Minibinder variants against PTS sugar transporter subunit IIA

Target, PTS sugar transporter subunit IIA: MLLSNIFSPLNIKVGLESEDKDELFEEMVDLFVSNTPGSPPRTAILEALHERENKLSTGIKKGLGLPHAKIQGLQHPAGVIGLSKEGIEYESLDGSPVHIVFMLLSTETDYDIHLRILKRLSLLLNDPSFLNELFIQTSNEDVYQTLCRFEKTLVGML

Starting minibinder, 89 residues: MTEEKVKELARAFFLTFFNGAFAKGIGRKEPFFTKEELKGYSLEDLVLIFLLGQPYFDALKKKGLVSKKAKKQFKELKKAIIEYYKENR

Computed backbone of the complex, before any changes:
């Protein structure tokens, strides 16, 4: 499973308007739901995200937020990418605002596939070149192409 | 809390949980992680995998499939991560 298949270009938003974590979850979930026929209910997705986030903040790497949850009824793993130039009050463990958000919505099955997604996503998100190139993009398509380029290089090296 | 101590706790938890209850839950006989692979991961890799894996830990725990050892290691690792990031802001 490629990350470029999980993070659809329709689910990318350069120029997030949210100023805090609650607004951010609503903004990104609304984008996903609006682009996903047969999506699980909006409220169920938000509840799962908050339940997970409340256990331990996913803002632990300077400027990066990783809201994620298993979603009952989700048919395929899905991702949403958001960028905020101004920064989002995320209650990060490191105290910094979040500028780059990778939201991951997981299915209740295929744990092996999801673990492979987690490993690959971790490698990309810890590559400073990836985050730096992603952050300077000004269009959703360019964000998507950046993801595709870095993932292609990573897969070629494995 | 030191970077190396957090890494030690994470490696131990991953070997116990991901190679144990998680692998059993999907019918996998091979380990997900080898010790050699885990030695090669940075602190940040281990922390991200821990965070992203938490919903699966919670789901398997709810089903009664997580060992007492893995539950203890999870709590120790979570506390260590929080302490490390608080001290190194």
């Amino acid at each position: 499973m490629l990350l470029s298949n999980i993070f659809s270009p329709l689910n990318i938003k350069v120029g997030l308007e949210s100023e805090d974590k609650d607004e951010l979850f609503e903004e990104m979930v609304d984008l996903f739901v609006s682009n996903t026929p047969g999506s699980p209910p909006r409220t169920a997705i938000l509840e799962a995200l908050h339940e997970r986030e409340n256990k331990l903040s996913t803002g632990i790497k300077k400027g990066l937020g990783l809201p994620h949850a298993k979603i009952q009824g989700l048919q395929h793993p899905a991702g949403v990418i958001g960028l905020s130039k101004e920064g989002i009050e995320y209650e990060s463990l490191d105290g910094s605002p979040v500028h780059i958000v990778f939201m991951l919505l997981s299915t209740e099955t295929d744990y092996d596939i999801h673990l492979r997604i987690l490993k690959r996503l971790s490698l990309l998100l810890n590559d400073p070149s990836f985050l730096n190139e992603l952050f300077i993009q000004t269009s959703n398509e360019d964000v998507y192409q950046t993801l595709c380029r870095f993932e292609k290089t990573l897969v070629g090296m494995l | 809390m030191t970077e190396e101590k957090v890494k030690e706790l994470a490696r131990a938890f991953f070997l116990t949980f991901f190679n144990g209850a998680f692998a059993k839950g999907i019918g996998r006989k091979e380990p997900f992680f080898t010790k050699e692979e885990l030695k090669g991961y940075s602190l940040e890799d281990l922390v991200l995998i821990f965070l992203l894996g938490q919903p699966y830990f919670d789901a398997l725990k709810k089903k009664g499939l997580v060992s007492k050892k893995a539950k203890k290691q999870f709590k120790e690792l979570k506390k260590a991560i929080i302490e490390y990031y608080k001290e190194n802001r």

On one side of the site, a helical stretch of the target presents Y111, D112, H114, L115, L118, K119, S122 and N126. On the other, target L56, I60 and L66 offer a nonpolar surface near H68 and the basic R52, K55 and K70. Binder helix 3 spans both sides, with helices 1 and 2 at the first and helix 4 at the second.

All structures and outcomes here come from computational prediction rather than measurement, so real binding may differ. Each round makes one change to the parent sequence, meaning the best design so far.

Round 1. L51V, in binder helix 3, leaves predicted binding unchanged. Valine touches target T58 and I60, where leucine touches L56 and I60. The backbone hydrogen bonds to target R52 and H68 persist, which may be why a shorter side chain is tolerated. The parent sequence keeps L51.

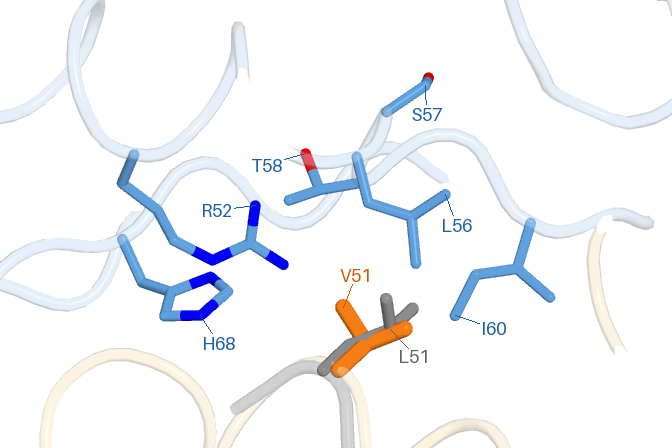
L51V with target R52, L56, S57, T58, I60 and H68; close-ups show the old side chain in gray, the new one in orange and target residues in blue. Dashes in these pictures mark polar contacts in a single prediction; the text counts only contacts that most of the models share.

Round 2. R28H, in the loop after binder helix 1, is predicted to be harmless. Arginine forms a salt bridge with target D112, whereas histidine has no lasting contact with the target. That ion pair therefore seems to contribute little. R28 stays.

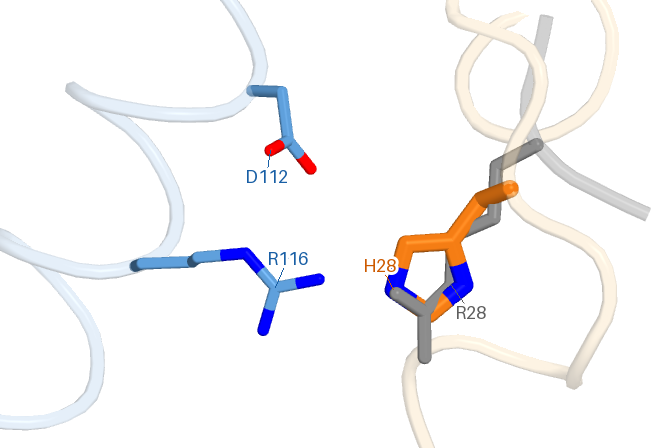
R28H near target D112 and R116, with the old binder overlaid on the new pose.

Round 3. With D58I, in helix 3, predicted binding is reduced. Aspartate forms a salt bridge with target K55. Isoleucine still lies against the lysine but cannot balance its charge, which probably accounts for the loss. Binder Q54 also loses contact with that lysine. The change is dropped.

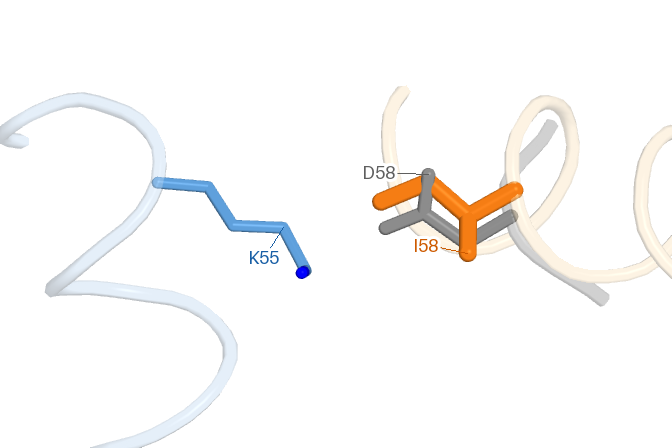
D58I beside target K55.

Round 4. S42R, in the loop before helix 3, makes no difference to predicted binding. Serine only grazes target N126, while arginine rests against it and hydrogen-bonds to its backbone. The cost of ordering a long, flexible side chain may offset the added contact. S42 is retained.

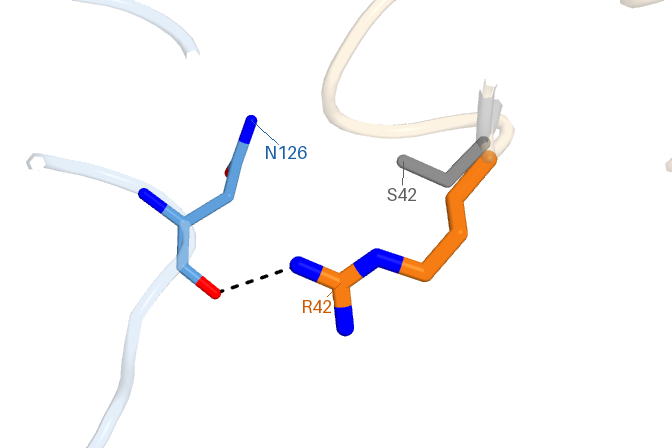
S42R next to target N126.

Round 5. Y56D, in helix 3, is predicted to be helpful. Tyrosine sits among target K70, Y111 and H114 and hydrogen-bonds to S106 and H114. Aspartate gives up those bonds in this model, stays against K70 and Y111, and forms a salt bridge with K70. Pairing with the lysine's charge appears to be worth more than the ring's contacts. D56 enters the parent sequence.

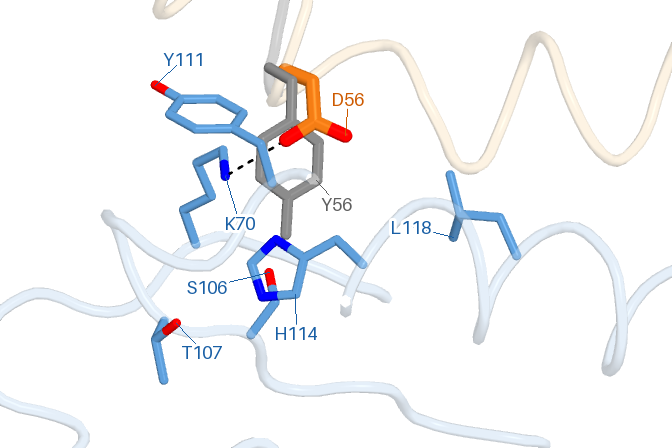
Y56D among target K70, S106, T107, Y111, H114 and L118.

Round 6. Predicted binding is unchanged by L52Q, in helix 3. Glutamine meets target H68 and L118 just as leucine does, suggesting that a polar side chain of similar size can fill this space. Nearby contacts shift, with target L115 losing binder F18 and F32 but gaining F33. The parent sequence keeps L52.

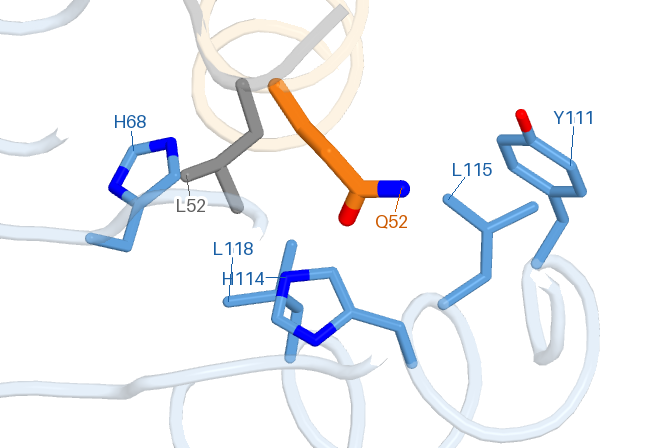
L52Q with target H68, Y111, H114, L115 and L118, the old binder superimposed on the new pose.

Round 7. L48M, also in helix 3, is predicted to be harmless. Both side chains touch target L66 and S122, and methionine exchanges target I60 for L125. This looks like an even trade of nonpolar contacts, and L48 remains.

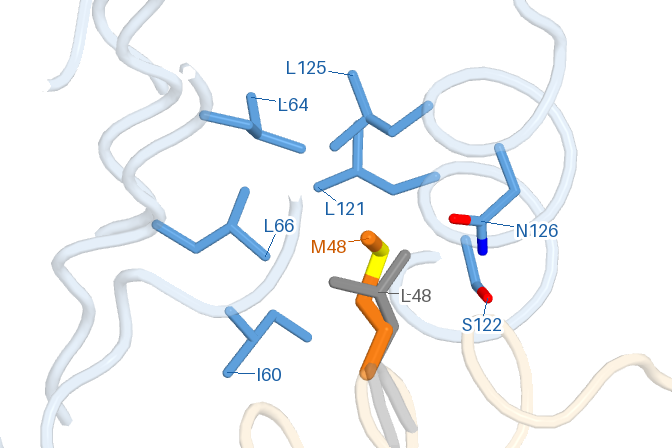
L48M amid target I60, L64, L66, L121, S122, L125 and N126.

Round 8. Q54E, in helix 3, leaves predicted binding where it is. Glutamine hydrogen-bonds to target R52, while glutamate forms salt bridges with both R52 and K55. The charges match, but the cost of stripping water from a carboxylate may cancel the benefit. The change is not carried forward.

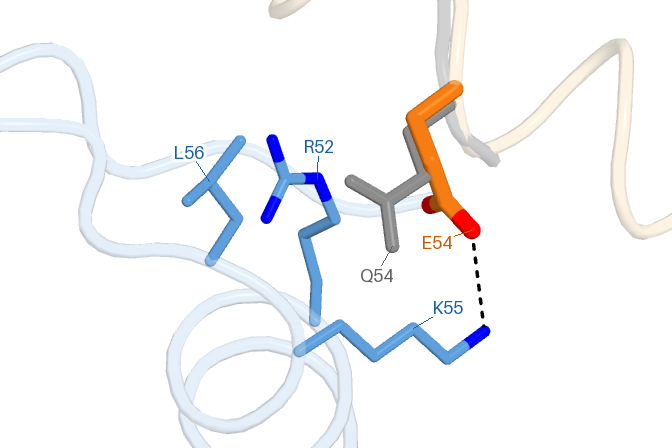
Q54E facing target R52, K55 and L56.

Round 9. After L60I, in helix 3, predicted binding is unchanged. Leucine reaches target Y111, but its isomer makes no consistent target contact. Binder Q54 also loses its hydrogen bond to target R52, and binder D56 its close fit against target K70 and Y111. The contacts do not explain why these losses are tolerated. L60 stays.

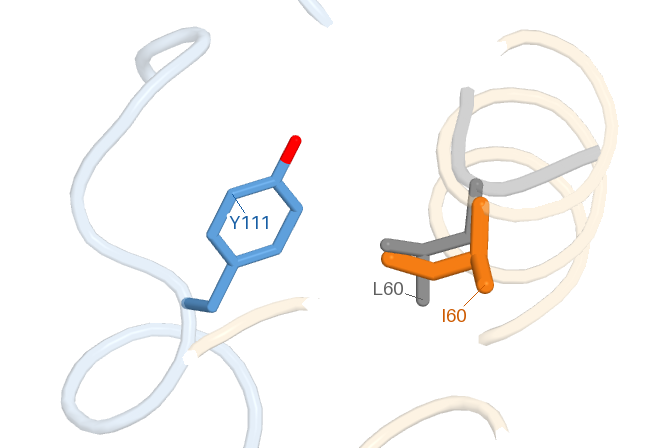
L60I near target Y111.

Round 10. I26S, in helix 1, is predicted to be harmless. Serine, though small and polar, touches target Y111 and D112 as isoleucine does, so hydrophobic bulk seems unnecessary here. The parent sequence keeps I26.

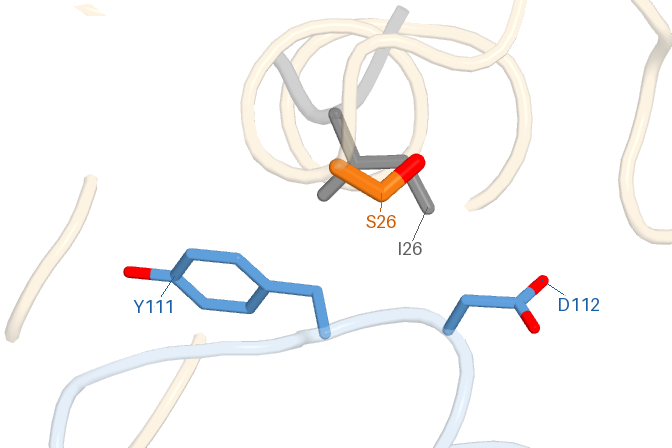
I26S alongside target Y111 and D112.

Round 11. With D45R, in helix 3, predicted binding is greatly improved. Aspartate hydrogen-bonds to target S122 and N126. Arginine keeps the bond to S122, adds one to the backbone of target K119, and lies along S122, L123 and N126. Binder L48 also gains contact with target L125. The likely advantage is reach, since arginine can cover the helix surface while donating hydrogen bonds from its tip. R45 joins D56 in the parent sequence.

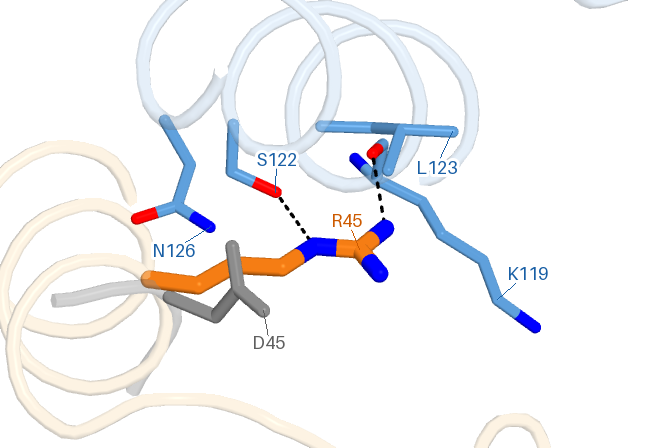
D45R with target K119, S122, L123 and N126.

Round 12. G25V, in helix 1, has no appreciable effect on predicted binding. Glycine has no persistent target contact, while valine reaches target Y111. That gain may be balanced by losses elsewhere: the salt bridge from binder R28 to target D112, and the hydrogen bond from the backbone of binder F32 to target K119. G25 is retained.

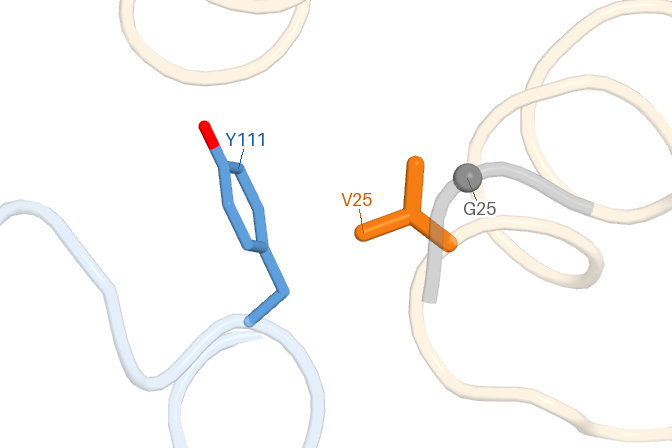
G25V beside target Y111.

Round 13. F22Y, also in helix 1, is predicted to be harmless. Either ring rests on target Y111 and L115, and tyrosine adds hydrogen bonds to their backbones. These may merely replace bonds that the hydroxyl would make with water. F22 stays.

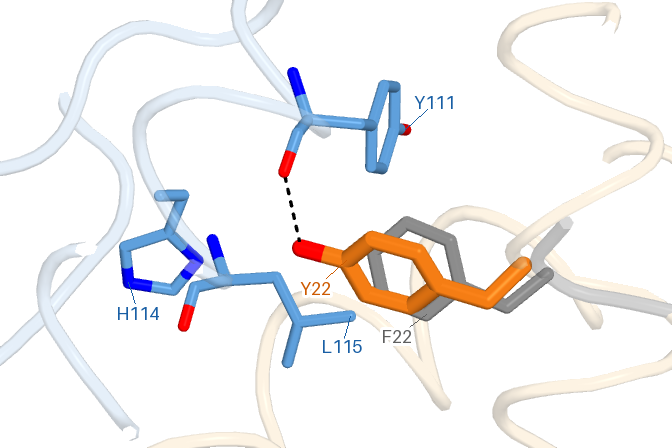
F22Y against target Y111, H114 and L115.

Round 14. Predicted binding is unchanged with Q54W, in helix 3. Tryptophan lacks glutamine's hydrogen bond to target R52 but spreads over R52, K55 and L56. Meanwhile binder K78 loses its contacts with target K55 and L56, so the ring may only be taking over surface already in use. The parent sequence keeps Q54.

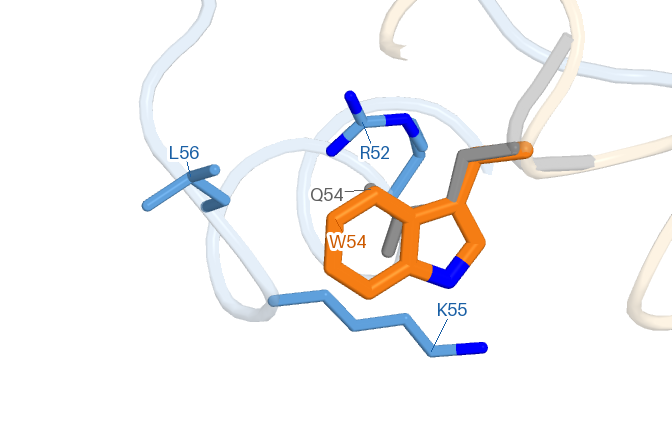
Q54W with target R52, K55 and L56.

Round 15. E44N, in helix 3, is predicted to be neither helpful nor harmful. Glutamate lies against target K61, whereas asparagine hydrogen-bonds to target N126, and binder L51 loses contact with target I60. Neither arrangement seems to have the advantage, and E44 remains.

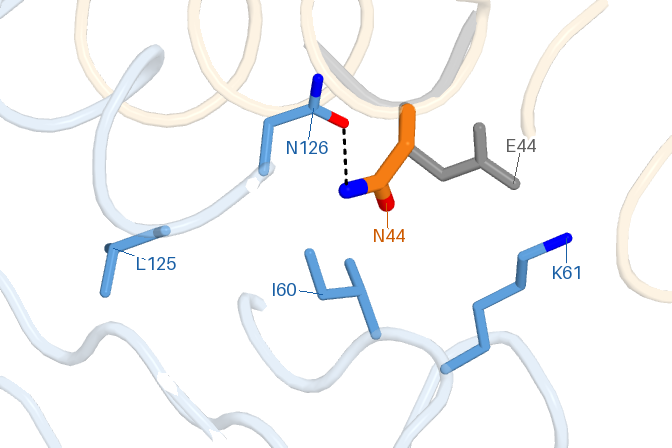
E44N near target I60, K61, L125 and N126.

Round 16. L60F, in helix 3, leaves predicted binding unchanged. Phenylalanine touches target Y111 as leucine does, and binder K63 gains a hydrogen bond to that tyrosine. Binder D56, however, no longer fits closely against target K70 and Y111. Together with L60I, this suggests that the exact nonpolar shape matters little here. L60 is kept.

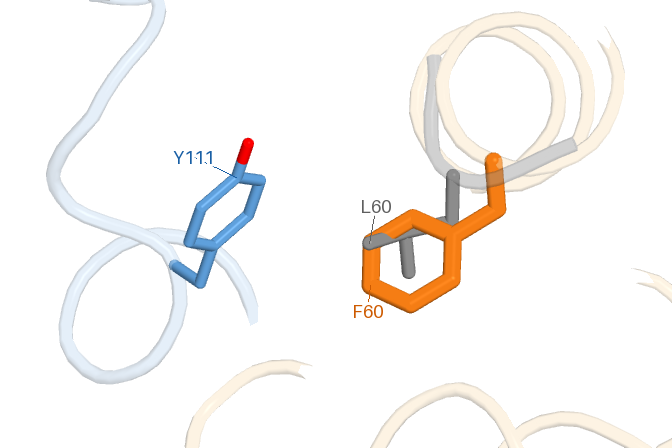
L60F next to target Y111.

The best design overall carries Y56D and D45R, and its predicted binding is greatly improved over the start, with a confidently modelled interface.

Final sequence: MTEEKVKELARAFFLTFFNGAFAKGIGRKEPFFTKEELKGYSLERLVLIFLLGQPDFDALKKKGLVSKKAKKQFKELKKAIIEYYKENR

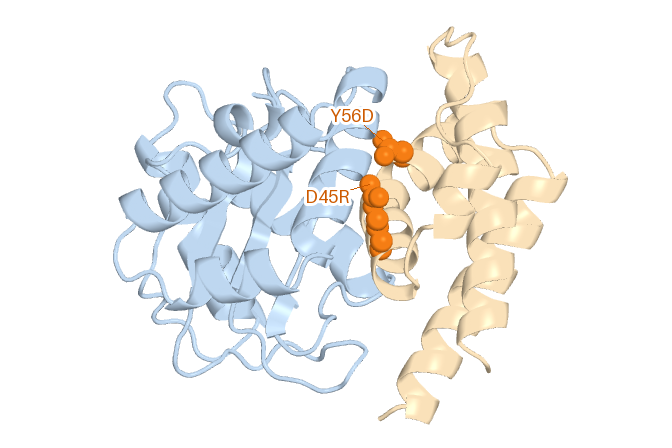
The whole final complex, with the target in pale blue, the binder in pale orange and the side chains changed by D45R and Y56D as orange spheres.

The predictions favor a binder whose helix 3 places charged residues around a nonpolar center. At binder position 45, arginine is strongly preferred to aspartate, lying along the target helix from K119 to N126. At position 56, aspartate is preferred to tyrosine: it pairs with target K70 and, in the final model, also hydrogen-bonds to target H114. Position 58 favors an acidic side chain facing target K55.

In the center, binder V47, L48, L51 and L52 cover target L56, I60, L66 and L118. To the side, binder F18, F22 and F32 gather their rings around target L115. Side chains of similar size are tolerated individually at binder positions 22, 48, 51 and 52, while positions 25, 26, 28, 42, 44, 54 and 60 also accept the alternatives tried.

The models argue against replacing binder D58 with a nonpolar residue such as isoleucine. They also caution against counting every new contact as progress, since the extra bonds from S42R, Q54E and F22Y all leave predicted binding unchanged.